Shaping a nanobody against a phage XkdN-like protein

A phenylalanine on a loop near the C-terminus is the most distinctive residue at this largely helical site on the phage XkdN-like protein from Eubacteriales.

The target sequence is: MNLAEKLIRIDKEKVKEKETKKIHSKKLSKLLGEPTEITIQELSGKTVNDITQMIFDKKGNRDMSRLYEQNLMCCVEGVVEPNLKDSQLMEHFGAATPKDLAAILFGVESGAIASEISALSGFSGSEEDEIKN

The binder, a nanobody, starts as: QVQLVESGGGLVQAGGSLRLSCVVSGSISRLYIVGWYRQAPGKQRELVAAINIFGTTNYVDSVKGRFTISKDNAKKTVYLQMNSLKPEDTADYFCNLLLGLFGEREVWGQGTQVTVSS

Computed backbone of the complex, before any changes:
Amino acid sequence: MNLAEKLIRIDKEKVKEKETKKIHSKKLSKLLGEPTEITIQELSGKTVNDITQMIFDKKGNRDMSRLYEQNLMCCVEGVVEPNLKDSQLMEHFGAATPKDLAAILFGVESGAIASEISALSGFSGSEEDEIKN
Amino acid sequence: QVQLVESGGGLVQAGGSLRLSCVVSGSISRLYIVGWYRQAPGKQRELVAAINIFGTTNYVDSVKGRFTISKDNAKKTVYLQMNSLKPEDTADYFCNLLLGLFGEREVWGQGTQVTVSS
């Protein structure tokens, strides 16, 4: 049976299932005083494309100051536990948006979390080569 | 080791066209974000155009409508088609590869000179 024939036999709703993974959060572990995991999920290609475009300004130039915001949005879409869109959680921490909550809870750790979400989504960018700027 | 090799530069009269190529060699299975940058004498290097793994493009305003970036994933090659060239397009043109979905690693090529005569 070829691949197309195998795919036709699956429930079409199964393609909407998102892979998840638990990862350690250093910042939340420190905050709660115990080893703490968060749950992340894979992102759709559309979500990834939208996030990757955030580093370009209106003139088309790359603006690395937006990398942190990009990492935060990756967490908003990719962290499923804790739920960054939970209104009670946002209210408790005084966050106006899920992105604000991601910044409060994760800060710079958002970069490591975004990398894990990227890898889970099949978009690893790491190569072993030394890179010159 | 990843390397970028640019070609296609040269001398061209104003109003003319050139097509730059950037060949990516080494152990990379996919291109993530590839860009063309340029640096004129006495000026800072600036982005010209970029293309991501989804084919989404970005251009600096001064080249919109004149330049087109494209890629061929099978050949690991990125192209910059430059039409209606102006003397102010004279610069060294560099290919840049941003590795990783969020551009966390960067590789530069050696550059190719484009000279546009009036």
């Amino acid at each position: 049976m070829n691949l197309a024939e195998k795919l036709i036999r699956i429930d079409k709703e199964k393609v909407k299932e998102k892979e998840t993974k638990k990862i350690h959060s250093k910042k939340l572990s420190k905050l709660l005083g115990e080893p703490t995991e968060i749950t992340i999920q894979e992102l759709s290609g559309k979500t990834v494309n939208d996030i990757t475009q955030m580093i370009f300004d209106k003139k088309g130039n790359r603006d690395m100051s937006r990398l942190y915001e990009q990492n935060l949005m990756c967490c908003v879409e990719g962290v499923v536990e804790p739920n960054l869109k939970d209104s009670q959680l946002m209210e408790h921490f005084g966050a106006a948006t899920p992105k604000d909550l991601a910044a409060i809870l994760f800060g710079v750790e958002s970069g490591a979390i975004a990398s894990e979400i990227s890898a889970l989504s099949g978009f690893s960018g790491s190569e072993e080569d030394e890179i010159k700027n | 080791q990843v390397q970028l090799v640019e070609s296609g530069g040269g001398l061209v009269q104003a109003g003319g066209s050139l097509r730059l190529s950037c060949v990516v060699s080494g152990s990379i299975s996919r291109l993530y974000i590839v860009g063309w940058y340029r640096q004129a004498p006495g000026k800072q290097r600036e982005l010209v155009a970029a293309i991501n793994i989804f084919g989404t493009t970005n251009y600096v305003d001064s080249v919109k409508g004149r330049f087109t970036i494209s890629k061929d994933n099978a050949k690991k090659t990125v192209y910059l088609q430059m039409n209606s060239l102006k003397p102010e397009d004279t610069a060294d043109y560099f290919c840049n590869l941003l590795l990783g979905l969020f551009g966390e690693r960067e590789v530069w090529g050696q550059g190719t000179q484009v000279t546009v005569s009036s």

Every structure and outcome here reflects a computed view of the interface, with nothing measured at the bench. Numbering runs sequentially along each chain, without an antibody scheme. Each mutant is built on the best design so far, the parent.

The starting nanobody has no reliable placement on the target, so its residues have no contacts we can assign. L99F/E106D enlarges a hydrophobic side chain and shortens an acidic one in CDR3. The pair is predicted to impair binding, and the placement stays uncertain.

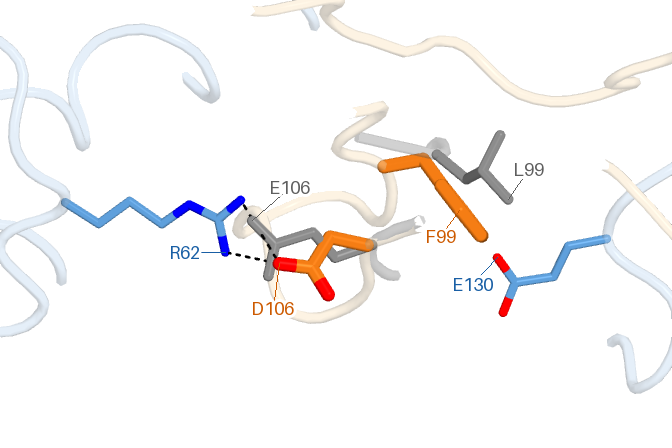
L99F/E106D is shown near target Arg62 and Glu130 with the parent laid onto the mutant's pose, old side chains in gray, new ones in orange and target residues in blue. Each close-up shows one of several predicted models, with close polar atoms joined by dashes; a bond that most other predictions lack is treated as absent in the text.

N96D/R105L adds an acid to CDR3 and removes a positive charge. This is predicted to be harmless but no help. The binder still finds no definite position, and the parent stays.

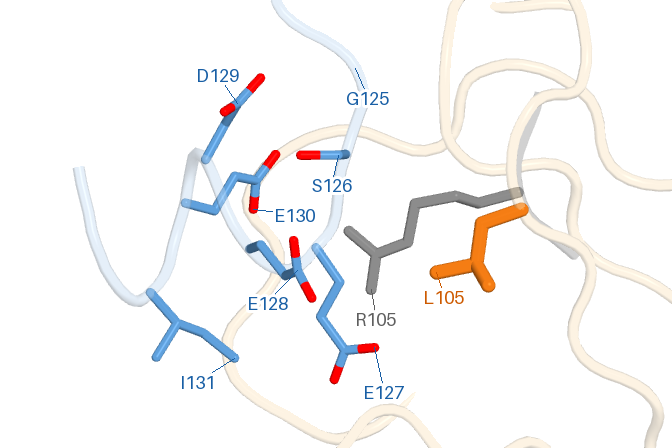
R105L is shown with the target stretch from Gly125 to Ile131.

N52Q/R105E lengthens an amide in CDR2 and reverses a charge in CDR3. It is predicted to be harmful, with no trustworthy contacts to say why.

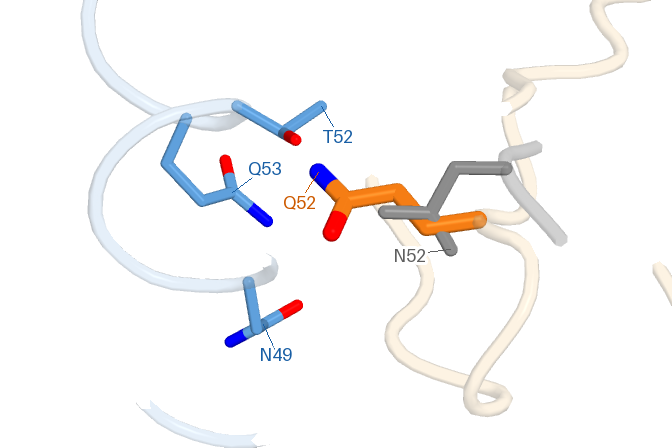
N52Q is shown beside target Asn49, Thr52 and Gln53.

R30V/E106A trades charged residues in CDR1 and CDR3 for small nonpolar ones. These edits are predicted to impair binding, and the interface remains undefined.

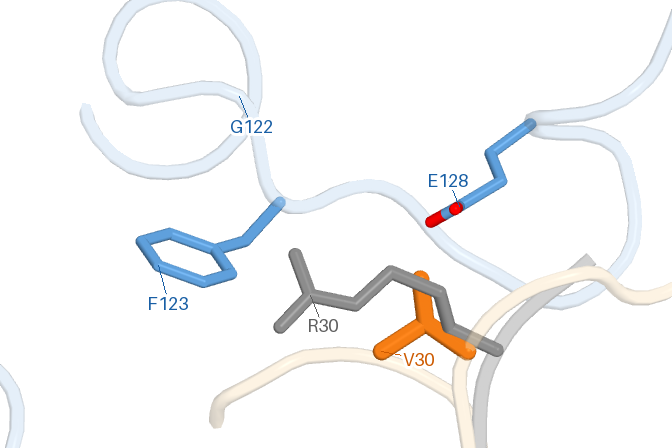
R30V is shown near target Gly122, Phe123 and Glu128.

R30K/T56I keeps the positive charge in CDR1 and takes a hydroxyl out of CDR2. The combination is predicted to be harmful, again without a dependable structure to interpret.

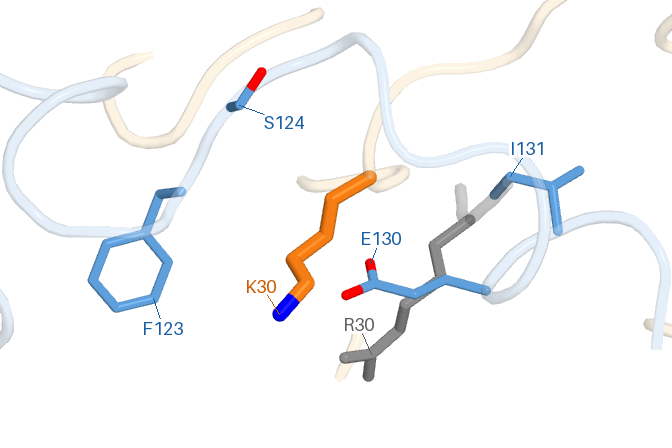
R30K is shown near target Phe123, Ser124 and Glu130, with the parent laid onto the mutant's pose.

L98D/F102T makes two hydrophobic CDR3 positions polar. Doing so is predicted to impair binding, and the docking is still unresolved.

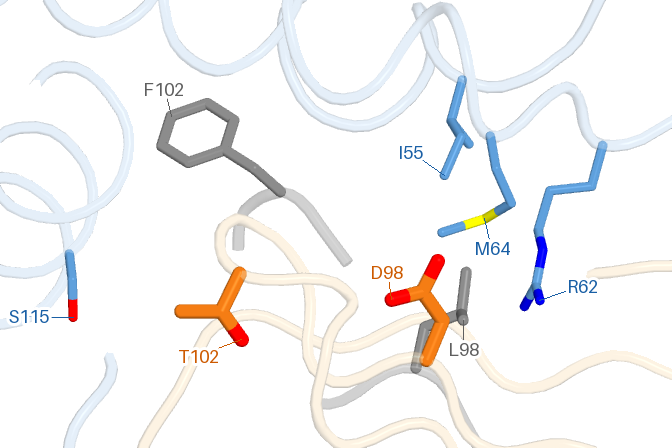
L98D/F102T is shown near target Ile55, Arg62, Met64 and Ser115, with the parent laid onto the mutant's pose.

F102N/G103W replaces a CDR3 ring with an amide and the neighboring glycine with tryptophan. This is predicted to improve binding greatly, and the mutant becomes the parent. The nanobody now takes a definite position. Its Asn102 hydrogen bonds to target Asn71 and Ser115, while Trp103 lies against target Thr52, Ile55 and Met64 and hydrogen bonds to Gln70. An indole offers a broad nonpolar face and a hydrogen bond donor, which probably suits this mixed surface, and losing glycine may stiffen the loop. The edits arrive together, so neither can claim the gain alone.

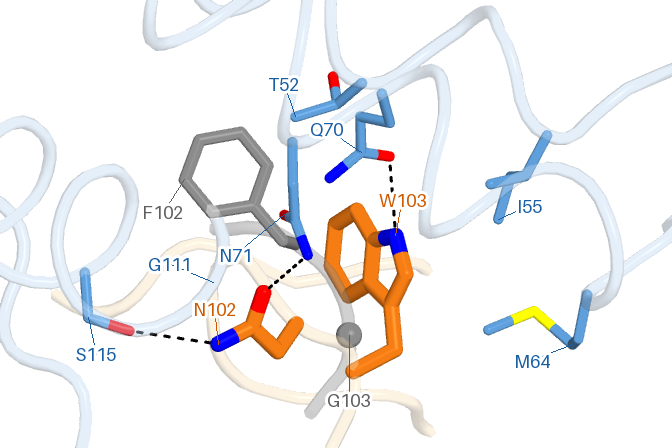
F102N/G103W is shown among target Thr52, Ile55, Met64, Gln70, Asn71 and Ser115.

I53N/R105K changes CDR2's Ile53, which grazes target Phe123, and CDR3's Arg105, which rests against target Glu127 in a salt bridge. The pair is predicted to be helpful and is carried forward. Asn53 still only grazes Phe123, Lys105 has no lasting partner, and the binder's Leu31 gains contact with target Thr52. The salt bridge appears dispensable. A small resettling of CDR1 may contribute, but the edited residues' own contacts do not explain the gain.

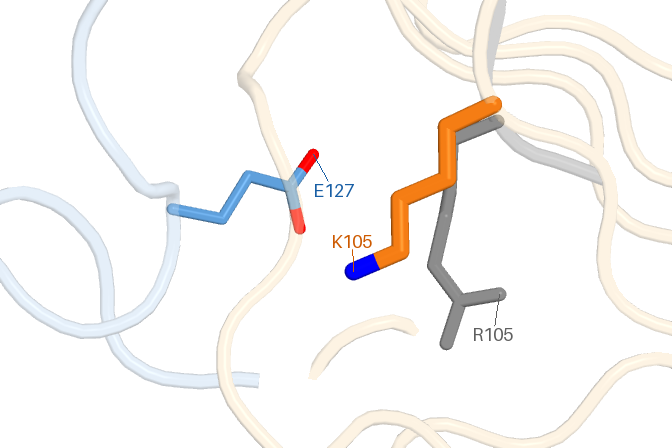
R105K is shown beside target Glu127.

T56H/N58Y puts rings at two CDR2 positions. In the parent, Thr56 hydrogen bonds to target Asn49 and touches Gln53, and Asn58 leans on target Phe56. The edits are predicted to be very harmful, so the parent stands. The mutant has no reliable placement, perhaps because this face of CDR2 sits too close to the target to take both larger side chains.

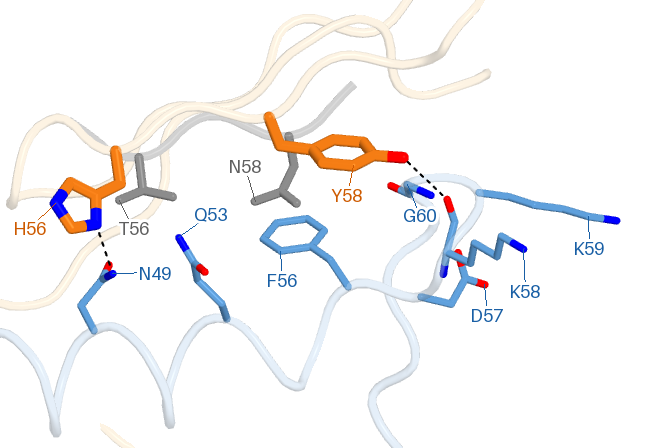
T56H/N58Y is shown near target Asn49, Gln53 and Phe56 through Gly60.

L31N/E106Q alters CDR1's Leu31, nestled against target Val48, Thr52 and Phe123, and CDR3's Glu106, which forms a salt bridge with target Arg62. This is predicted to impair binding severely. Asn31 keeps only the Phe123 contact, and Gln106 hardly reaches Arg62. An amide is a poor match for a nonpolar patch and cannot replace a charge, so either loss, or both, could be responsible.

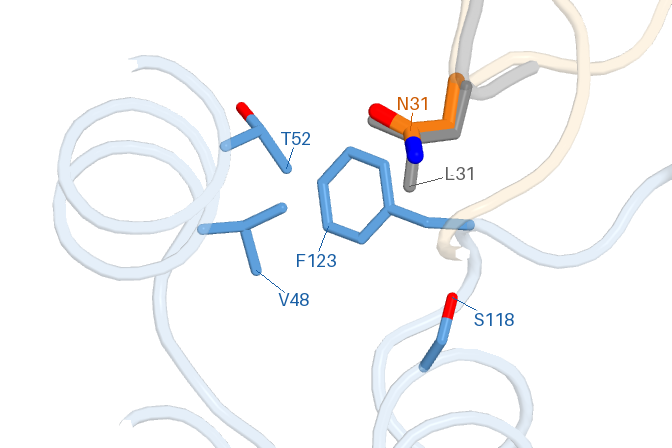
L31N is shown among target Val48, Thr52, Ser118 and Phe123.

R30L/L31Y changes the same leucine along with its neighbor Arg30, which lies along target Phe123, Gly125 and Glu127 and shares a backbone hydrogen bond with Gly125. The result is predicted to be very harmful. No clear interface survives. Tyrosine may be too bulky for the leucine's niche, though losing the arginine could matter as well.

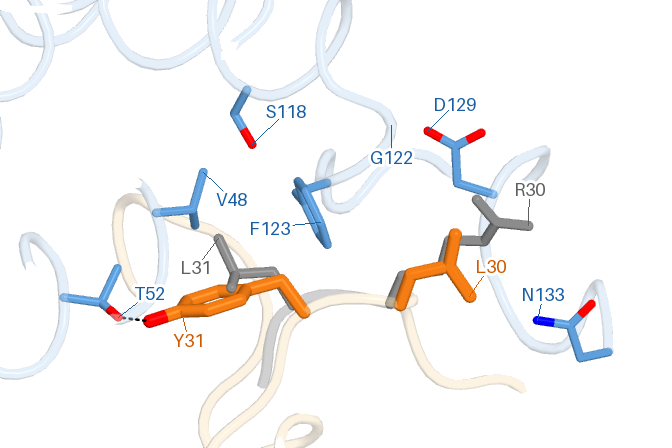
R30L/L31Y is shown near target Val48, Thr52, Gly122 and Phe123.

R30S/Y32F/L101K changes Arg30 again, along with CDR1's Tyr32, which has no consistent target contact, and CDR3's Leu101. That leucine sits against target Ala114 and Ser118 while its backbone hydrogen bonds to Gln70. Together the edits are predicted to impair binding sharply, and the placement becomes uncertain. The cost of burying a lysine's charge against the helix is one plausible cause.

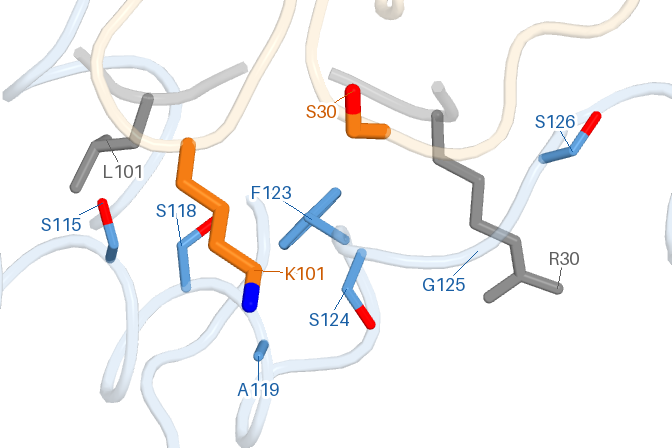
R30S and L101K are shown near target Ser115, Ser118 and Phe123, with the mutant laid onto the parent's pose.

Y32E/Y59L/L101W revisits the binder's Tyr32 and Leu101 and also changes CDR2's Tyr59, which just brushes target Lys59 and Gly60. This set is predicted to be highly harmful. The mutant does not dock convincingly. Tryptophan could overfill the space that leucine occupies, but the two lost tyrosines might also support the nanobody's own loops.

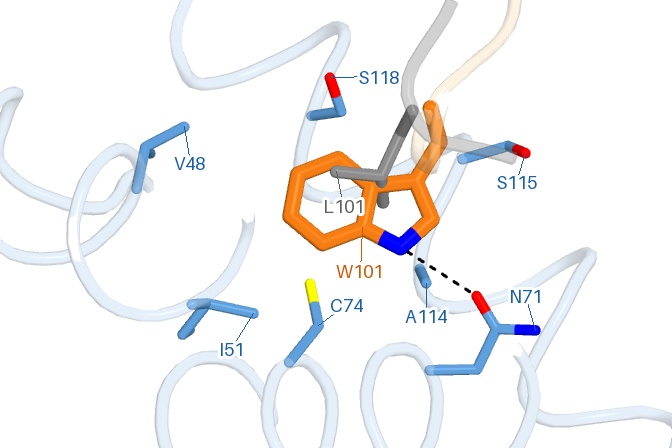
L101W is shown among target Val48, Ile51, Cys74, Ala114 and Ser118.

I28M/S29A/Y32L stays within CDR1, where Ile28 makes a backbone hydrogen bond to target Glu127, Ser29 skims target Gly125 and Ser126, and Tyr32 has no regular partner. The edits are predicted to impair binding greatly, leaving no dependable interface. Those sparse contacts hardly explain such a loss, so an altered loop shape is my best guess.

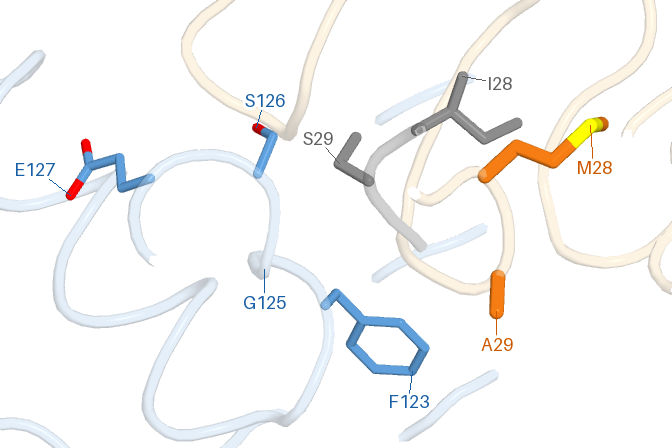
I28M and S29A are shown near target Phe123, Gly125, Ser126 and Glu127.

N58H/L98Y/W103F changes Asn58, which touches target Phe56, CDR3's Leu98, which touches target Arg62, and Trp103, with its hold on target Thr52, Ile55, Met64 and Gln70. The combination is predicted to be very harmful. His58 merely brushes target Gly60, although Tyr98 still meets Arg62. Phe103 retains only Thr52. The binder's Leu101 trades target Ala114 and its Gln70 hydrogen bond for Ser115 and Phe123, and Leu31 loses target Thr52. A smaller ring without a donor could unseat CDR3, but the other edits may share the blame.

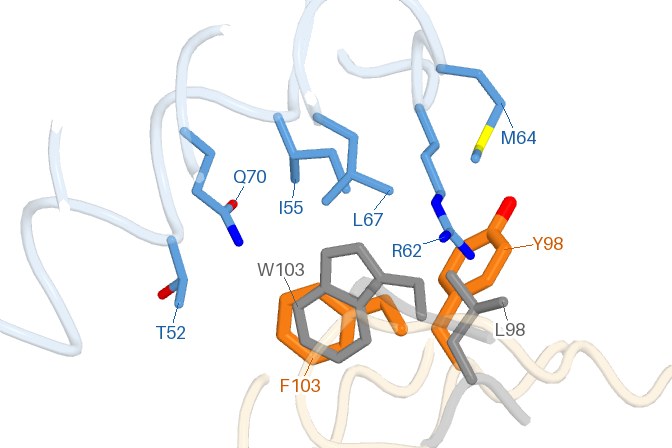
L98Y and W103F are shown among target Thr52, Ile55, Arg62, Met64 and Gln70.

N53T/L98M/L101M changes Asn53, at the edge of target Phe123, Leu98, against target Arg62, and Leu101, against target Ala114 and Ser118. These edits are predicted to improve binding and are kept. Thr53 makes no persistent contact, and Met98 stays on Arg62. Met101 preserves the leucine's contacts, including the backbone bond to target Gln70, and also reaches target Thr52 and Cys74. A flexible, unbranched side chain probably fits farther between the helices, though no mutant tests this edit alone.

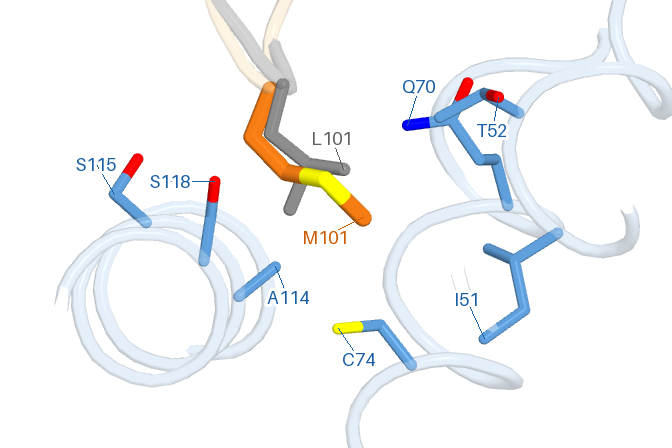
L101M is shown among target Thr52, Gln70, Cys74, Ala114 and Ser118.

That mutant is the best design overall. It carries I53T/L98M/L101M/F102N/G103W/R105K, has a confidently modelled interface, and is predicted to bind far better than the start.

Its sequence is: QVQLVESGGGLVQAGGSLRLSCVVSGSISRLYIVGWYRQAPGKQRELVAAINTFGTTNYVDSVKGRFTISKDNAKKTVYLQMNSLKPEDTADYFCNLMLGMNWEKEVWGQGTQVTVSS

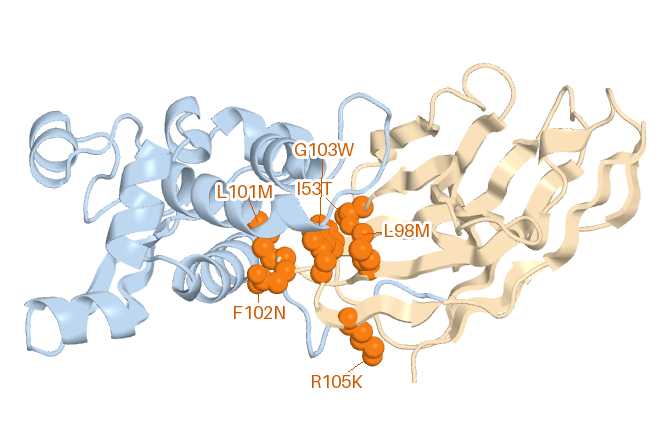
The whole final complex is shown with the target in pale blue, the binder in pale orange and the side chains that differ from the start as orange spheres.

The predictions favor a CDR3 that combines nonpolar packing with well-placed hydrogen bonds. That means a flexible hydrophobic residue at 101 reaching target Cys74 and Ala114, a small amide at 102 bridging target Asn71 and Ser115, and tryptophan at 103 covering target Thr52, Ile55 and Met64 while bonding to Gln70. Around target Arg62, they favor an acid at binder position 106, accompanied by packing from Met98 and hydrogen bonds from Asn96 and framework Tyr37.

Nonpolar residues cover the target's two loop phenylalanines, with the binder's Leu31 and Phe54 on Phe123, joined by Arg30, and its Ile33, Leu47 and Ala50 on Phe56. Small polar residues at binder positions 52, 56 and 58 supply hydrogen bonds to target Asn49 and Gln53, while positions 53 and 105 appear more forgiving. Since every mutant combines edits, the warnings are tentative, but the predictions favor avoiding rings at 56 and 58, a polar or aromatic residue at 31, lysine or tryptophan at 101, a smaller ring at 103, and broad changes to CDR1.